Student: An aspartate sits beside a hydrophobic patch on our target, a MerR family transcriptional regulator from a Chloroflexota bacterium.

The target sequence: MTNLPQDEPLFQISVVSKIIGIHQQTIRSYERMGFVRPARSNGNTRLFSSRDIDQIGQIVSWISDLGLNLAGVEVMLRMQTQINDLETKTRSLEEENARLRQQIDPPNSHRMDNDDDQEFGANFLKRFQ

The starting minibinder: PARRLRRLLRRAMYRAIVRVIAQFNRARRERRARAADGEAAEEEDEELDREVDRAIDEIIRSYQAQ

A model of the two together, with the target as the first chain:
């Protein structure tokens, strides 16, 4: 199953307008406010990624469902960025923790109190697993 | 669970729209390569644009009905 790359700019503004159900002028105003930054094609045409469309949809939902004004939208976007950054850092630290645990308790060099049926070169490749 | 399902359906909708656009862009390129008359090619491009619009509308309608 092949996922659509979230950052690939593929969608013209007219398609985004159809998907979200808002006018193109509203989408242009969001760009002017810095809420979304679509790419530009060779002919200076805006191309939106699926991430851009999701973000526009989120902004519309915050306004319609929560009644946020534009300042509230800016706060929500900053919080979302902070959450994404923290999730990335957490994942990175979890990977480092797992790597360090393998150095302390390698499959062949210990046996102190380990789970028992580990063979592992898996630390570098097997995957089965 | 309902939020995850809606996200998956939305992503499937995006993929379907991208496939339709790609198919029509290929058809447009092939027609232009065969066209001897630039005016005829422009009329065919406009018809293709309308077909793309209808296909996109149908995809959106289909996914929103779920």

How does the binder meet that aspartate?

Tutor: All structures and outcomes here are computed, with no measured affinities behind them. Target Asp54 forms salt bridges with Arg10 and Arg11 and a hydrogen bond with Tyr14, all on the binder's first helix. That helix also covers target Leu4, Leu10 and Phe11, while the second meets target Lys18 and Ile19. Each variant is made from the best binder so far, the parent sequence, and replaces it only by doing better.

Student: How would a binder carrying R11N+I60V fare?

Tutor: Likely worse than the parent sequence. Asn11 loses arginine's salt bridge to target Asp54 and its packing against Gln6. On the second helix, the shorter Val60 keeps target Ile19 but misses Lys18. Either loss could matter.

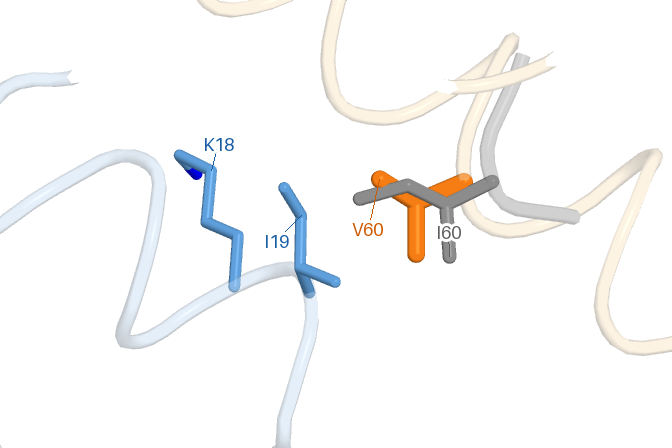
I60V beside target Lys18 and Ile19, with the old side chain gray, the new one orange and target residues blue. Only one of the repeated predictions is pictured each time, with dashes for its possible hydrogen bonds; the text goes by what most predictions agree on, which may be fewer bonds.

Student: Can Y14K+R15Q out-bind the parent sequence?

Tutor: No, it is predicted to fall far short, with no reliable bound arrangement. Besides its hydrogen bond, binder Tyr14 lies against target Phe11, Ile19, Ser50 and Ile53, while binder Arg15 rests on target Leu4. A flexible, charged lysine probably cannot replace that broad ring, though both mutations may contribute.

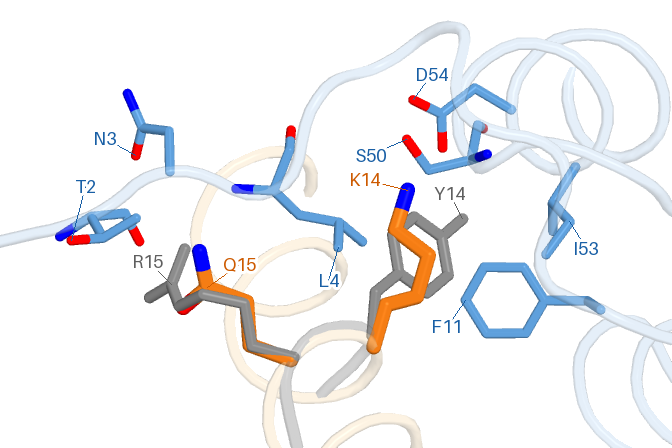
Y14K+R15Q laid onto the parent sequence's pose, near target Leu4, Phe11, Ile53 and Asp54.

Student: What does R11G do to the interaction?

Tutor: It loosens the predicted interaction. Glycine has no side chain to reach target Gln6 or Asp54, and its flexibility may also weaken the first helix.

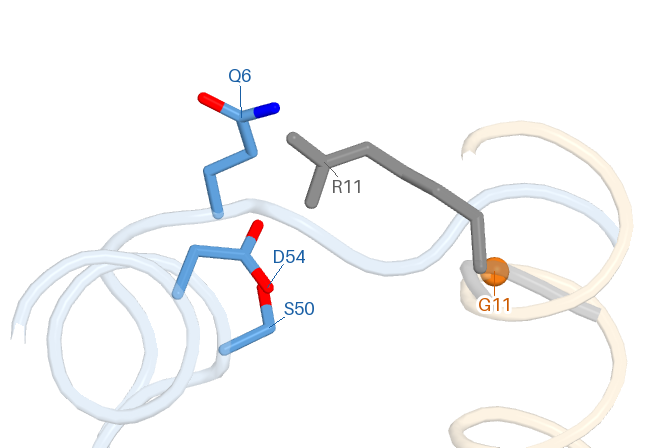
R11G with target Gln6, Ser50 and Asp54.

Student: How does R10A change binding?

Tutor: It severely erodes predicted binding, leaving the binder's placement uncertain. Alanine cannot make binder Arg10's salt bridge to target Asp54. Since nothing else is mutated, that charge pair looks like an anchor.

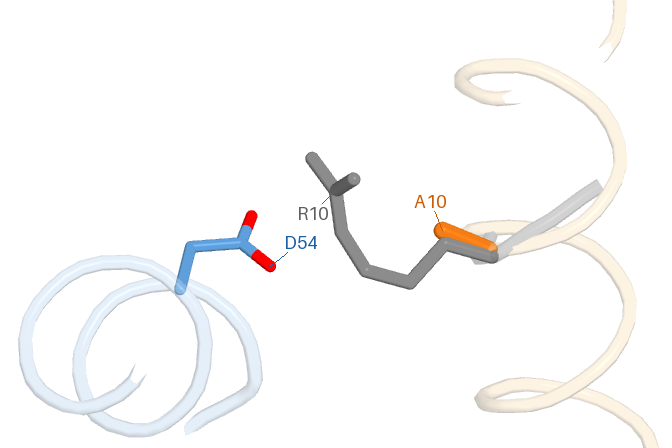
R10A laid onto the parent sequence's pose, beside target Asp54.

Student: Is R19E+Q64K harmful or helpful?

Tutor: Helpful, by prediction, and both mutations carry forward. Binder position 19 has no lasting target contact before or after, and Lys64, on the second helix, merely grazes target Ile19, where glutamine has no stable contact. That explains little. Glu19 might ease repulsion within the arginine-rich first helix, but neither mutation is tested alone.

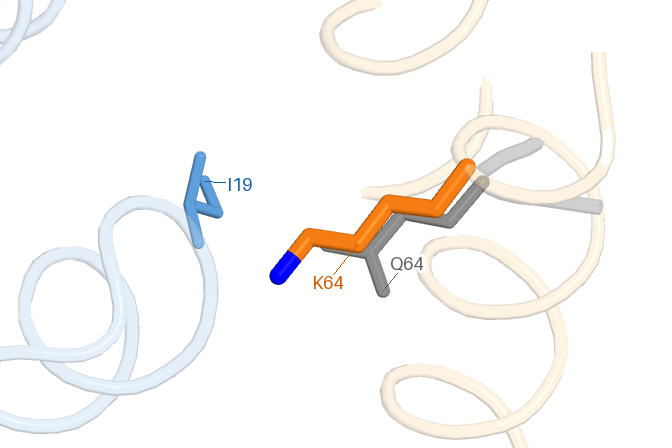
Q64K beside target Ile19.

Student: Does R10Q+V18D bind more tightly or more loosely?

Tutor: Far more loosely in the prediction, which finds no convincing fit. Gln10 lacks the charge that pairs with target Asp54. Binder Val18 nestles against target Leu4, Leu10 and Phe11, where burying an aspartate is probably costly. Either change could be enough.

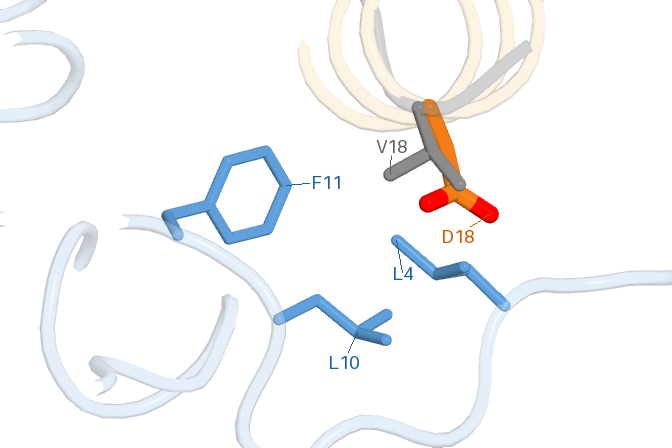
V18D laid onto the parent sequence's pose, among target Leu4, Leu10 and Phe11.

Student: Were the binder to carry A22R, how would it fare?

Tutor: Likely worse than the parent sequence. Ala22, on the first helix, makes no regular target contact, whereas arginine forms a salt bridge with target Glu8. The contacts don't explain the decline.

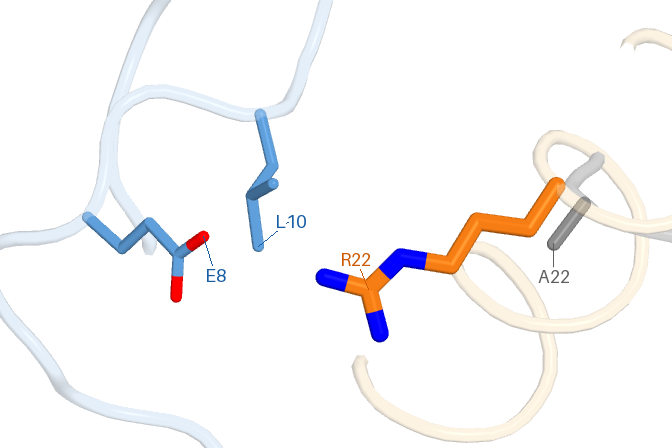
A22R with target Glu8 and Leu10.

Student: Can R7L+D53F beat the parent sequence?

Tutor: No, it is expected to fall far short, and no dependable complex emerges. In the parent sequence, Arg7 only brushes target Gln6, and Asp53 only brushes target Lys18. Trading charges for greasy side chains may upset the binder's surface or its attraction to that lysine, but such faint contacts leave the cause unclear.

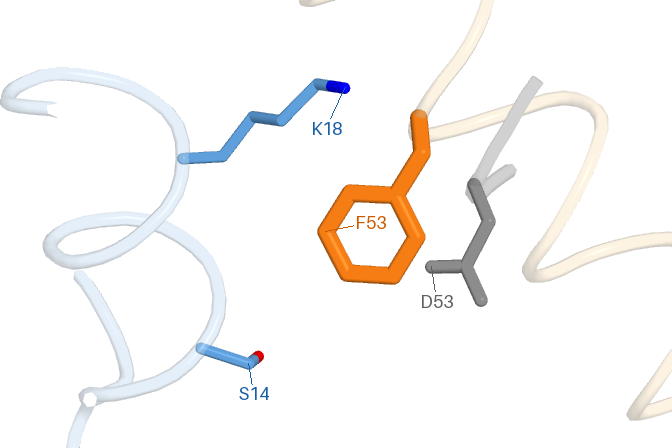
D53F near target Ser14 and Lys18.

Student: Say what V18A does to the interaction.

Tutor: It tightens the modelled interaction and joins the parent sequence. Ala18 keeps target Leu4 and Phe11 but gives up Leu10. Meanwhile binder Ile21 gains packing against target Phe11, and binder Tyr14 loses it. The smaller, still nonpolar side chain may let the helix settle differently over the patch.

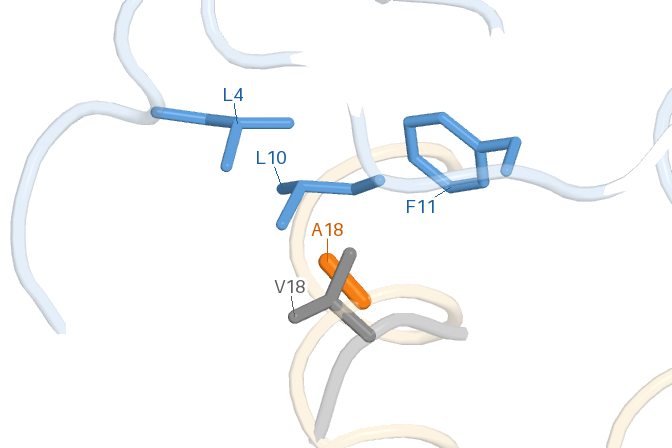
V18A among target Leu4, Leu10 and Phe11.

Student: How does I60V alone change binding?

Tutor: It leaves predicted binding about as is, so Ile60 stays. Valine again keeps target Ile19 and loses Lys18. That suggests R11N drives the earlier pair's decline, although the parent sequence now differs.

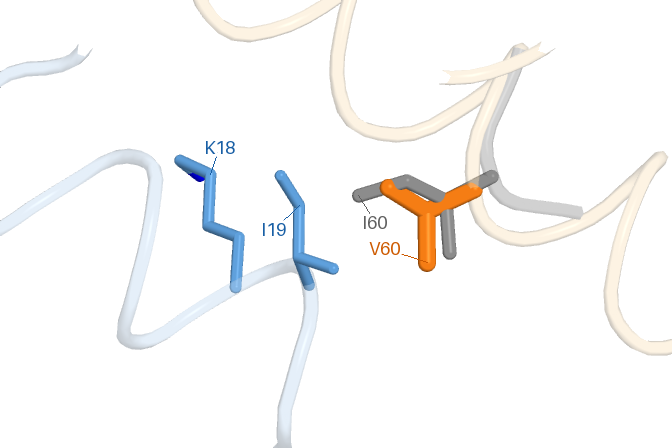
I60V beside target Lys18 and Ile19.

Student: Is R11Q harmful or helpful?

Tutor: Neither, the prediction suggests, and Arg11 stays. The salt bridge to target Asp54 becomes a hydrogen bond. Glutamine reaches farther than asparagine or glycine, so a long polar side chain may matter more here than charge.

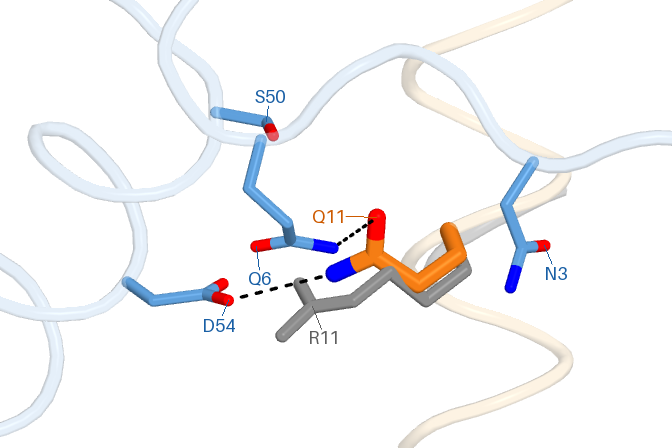
R11Q with target Asn3, Gln6, Ser50 and Asp54.

Student: Does R11Q+I21A hold the target more tightly or more loosely?

Tutor: Far more loosely, as modelled. Gln11 now only skims target Gln6, Ser50 and Asp54, and Ala21 loses isoleucine's grip on target Phe11. Since R11Q alone is tolerated, losing hydrophobic bulk at binder position 21 is the likely cause, at least in this combination.

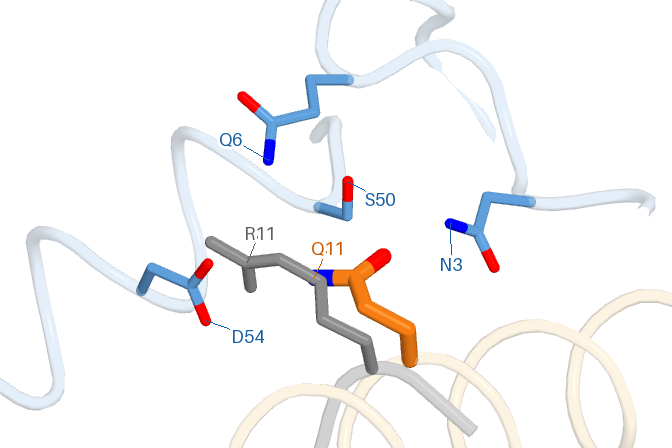
R11Q in the double variant, near target Gln6, Ser50 and Asp54.

Student: How would R15A+A18T fare?

Tutor: Likely far worse than the parent sequence. Binder Arg15 leans on target Thr2, whereas Ala15 just grazes target Leu4. The larger, more polar Thr18 makes only glancing contact with the hydrophobic patch. Binder Arg11 gains a hydrogen bond to target Ser50, but binder Ile21 loses its packing against target Phe11. The helix seems less well seated, through either mutation or both.

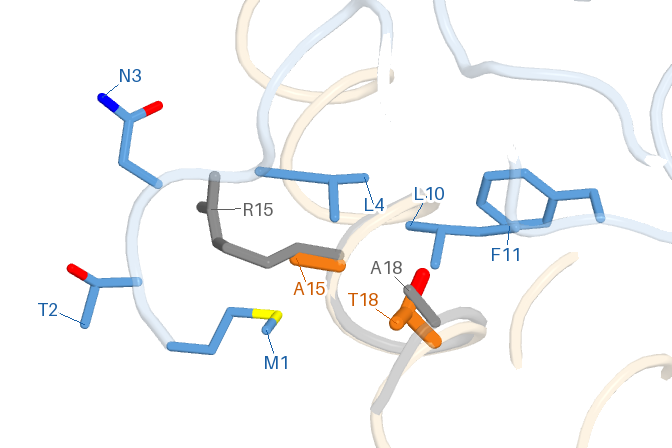
R15A+A18T with target Thr2, Leu4, Leu10 and Phe11.

Student: Can A22R out-bind the current parent sequence?

Tutor: Yes, it is predicted to, and it carries forward. Arg22 again pairs with target Glu8, but now also hydrogen-bonds to the target's Asn3 backbone and lies against its Leu10. Binder Arg15 gains target Leu4, binder Ile21 gains target Leu10, and binder Asp53 forms a salt bridge with target Lys18, although binder Ala18 loses target Phe11. Only V18A separates this from the earlier A22R variant, so alanine probably allows a fit that valine obstructs.

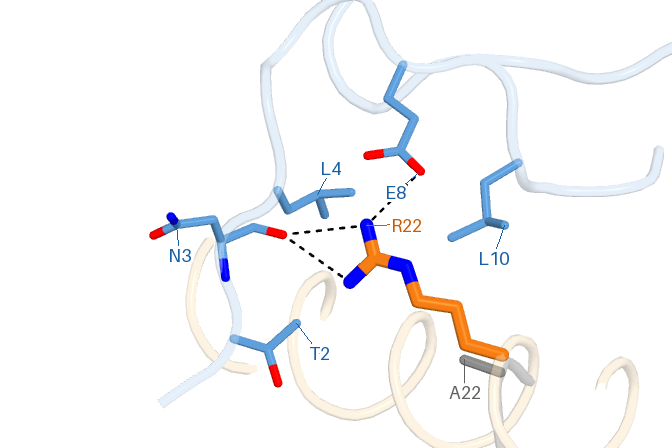
A22R with target Asn3, Leu4, Glu8 and Leu10.

Student: What does I17M+K64I do to the interaction?

Tutor: It greatly loosens the computed interaction. Met17, on the first helix, still meets target Phe11 and Ile19, while Ile64 loses lysine's light touch on target Lys18 and Ile19. Binder Arg15 and Arg22 lose their packing against target Leu4 and Leu10, respectively. The longer methionine might shift the helix, but its effect cannot be separated from K64I.

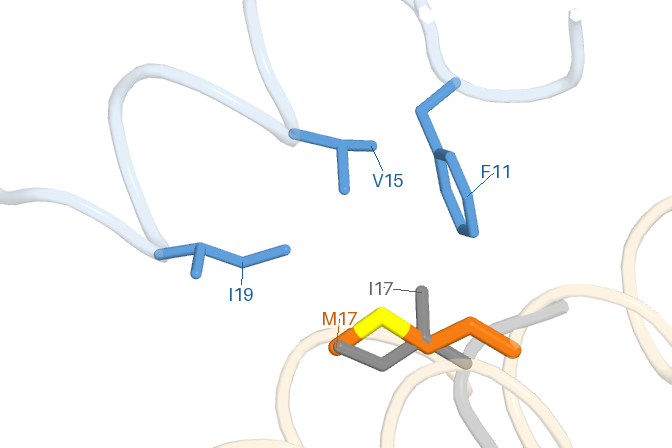
I17M among target Phe11, Val15 and Ile19.

Student: How does R11Q change binding in this parent sequence?

Tutor: Expected binding stays about the same, so the mutation is not kept. By now Arg11 only brushes target Gln6, Ser50 and Asp54, and glutamine still brushes that aspartate, so there seems little to lose.

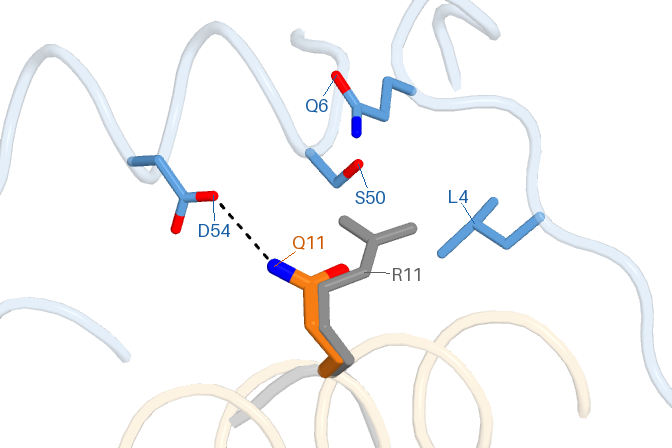
R11Q near target Leu4, Gln6, Ser50 and Asp54.

Student: Does L8A harm or help?

Tutor: Neither, by prediction, and Leu8 stays. Neither side chain at this first-helix position steadily touches the target, and both suit a helix.

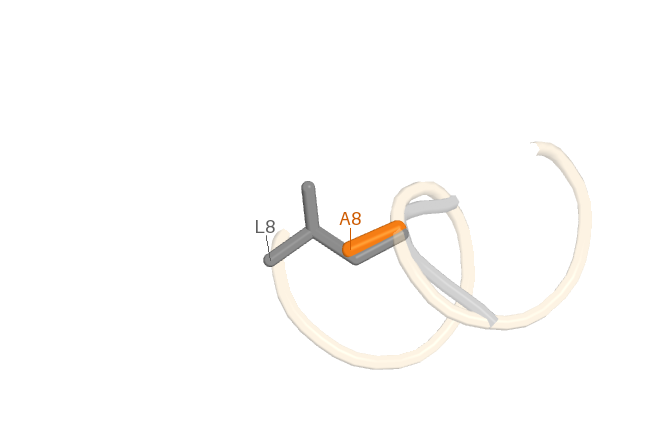
L8A, with no target residue close enough to draw.

Student: Does R7D+D57S bind more tightly or more loosely?

Tutor: Neither; it is predicted to bind about as well and is not kept. Binder position 7 has no persistent contact with either charge. Ser57 loses aspartate's salt bridge to target Lys18, perhaps tolerably because binder Asp53 can also pair with that lysine.

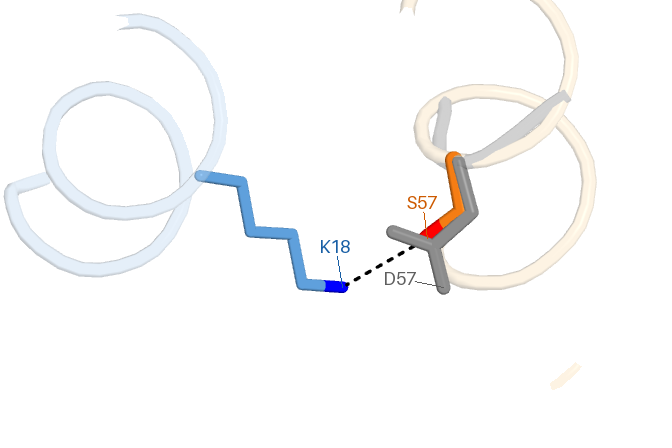
D57S beside target Lys18.

Student: Which design is best overall?

Tutor: The one carrying V18A+R19E+A22R+Q64K, predicted to bind far better than the start, with a confidently modelled interface.

Its sequence: PARRLRRLLRRAMYRAIAEVIRQFNRARRERRARAADGEAAEEEDEELDREVDRAIDEIIRSYKAQ

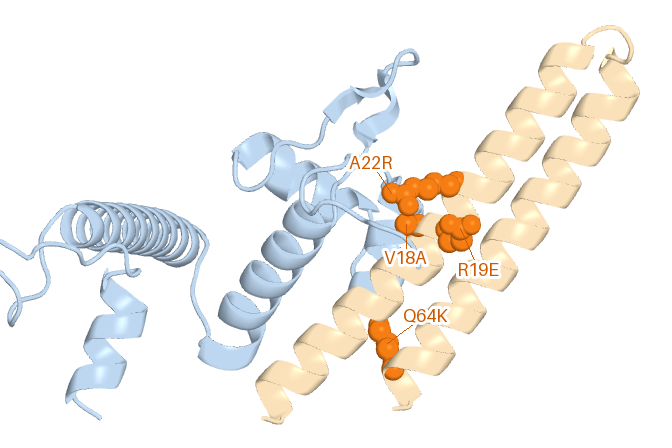
The final complex, with the target pale blue, the binder pale orange and the side chains of V18A+R19E+A22R+Q64K as orange spheres.

Student: What does this target want from a binder?

Tutor: At target Asp54, the predictions favor binder Arg10 for its charge and Tyr14 for its ring and hydrogen bond. Over the target's hydrophobic patch, they favor branched, nonpolar Ile17 and Ile21 around a small Ala18. Binder Arg15 and Arg22 reach the target's N-terminal loop, though Arg22 helps only alongside Ala18. On the second helix, acidic Asp53 and Asp57 face target Lys18, while hydrophobic Ile56 and Ile60 cover target Val15 and Ile19.

The binder tolerates Ala8, Gln11, Val60, and Asp7 together with Ser57. The predictions argue against removing its Arg10, shrinking its Ile21 or putting glycine at position 11. Less certainly, since the evidence comes from paired mutations, they also disfavor replacing binder Tyr14, Arg15, Ile17 or Asp53, or making binder position 18 polar or charged.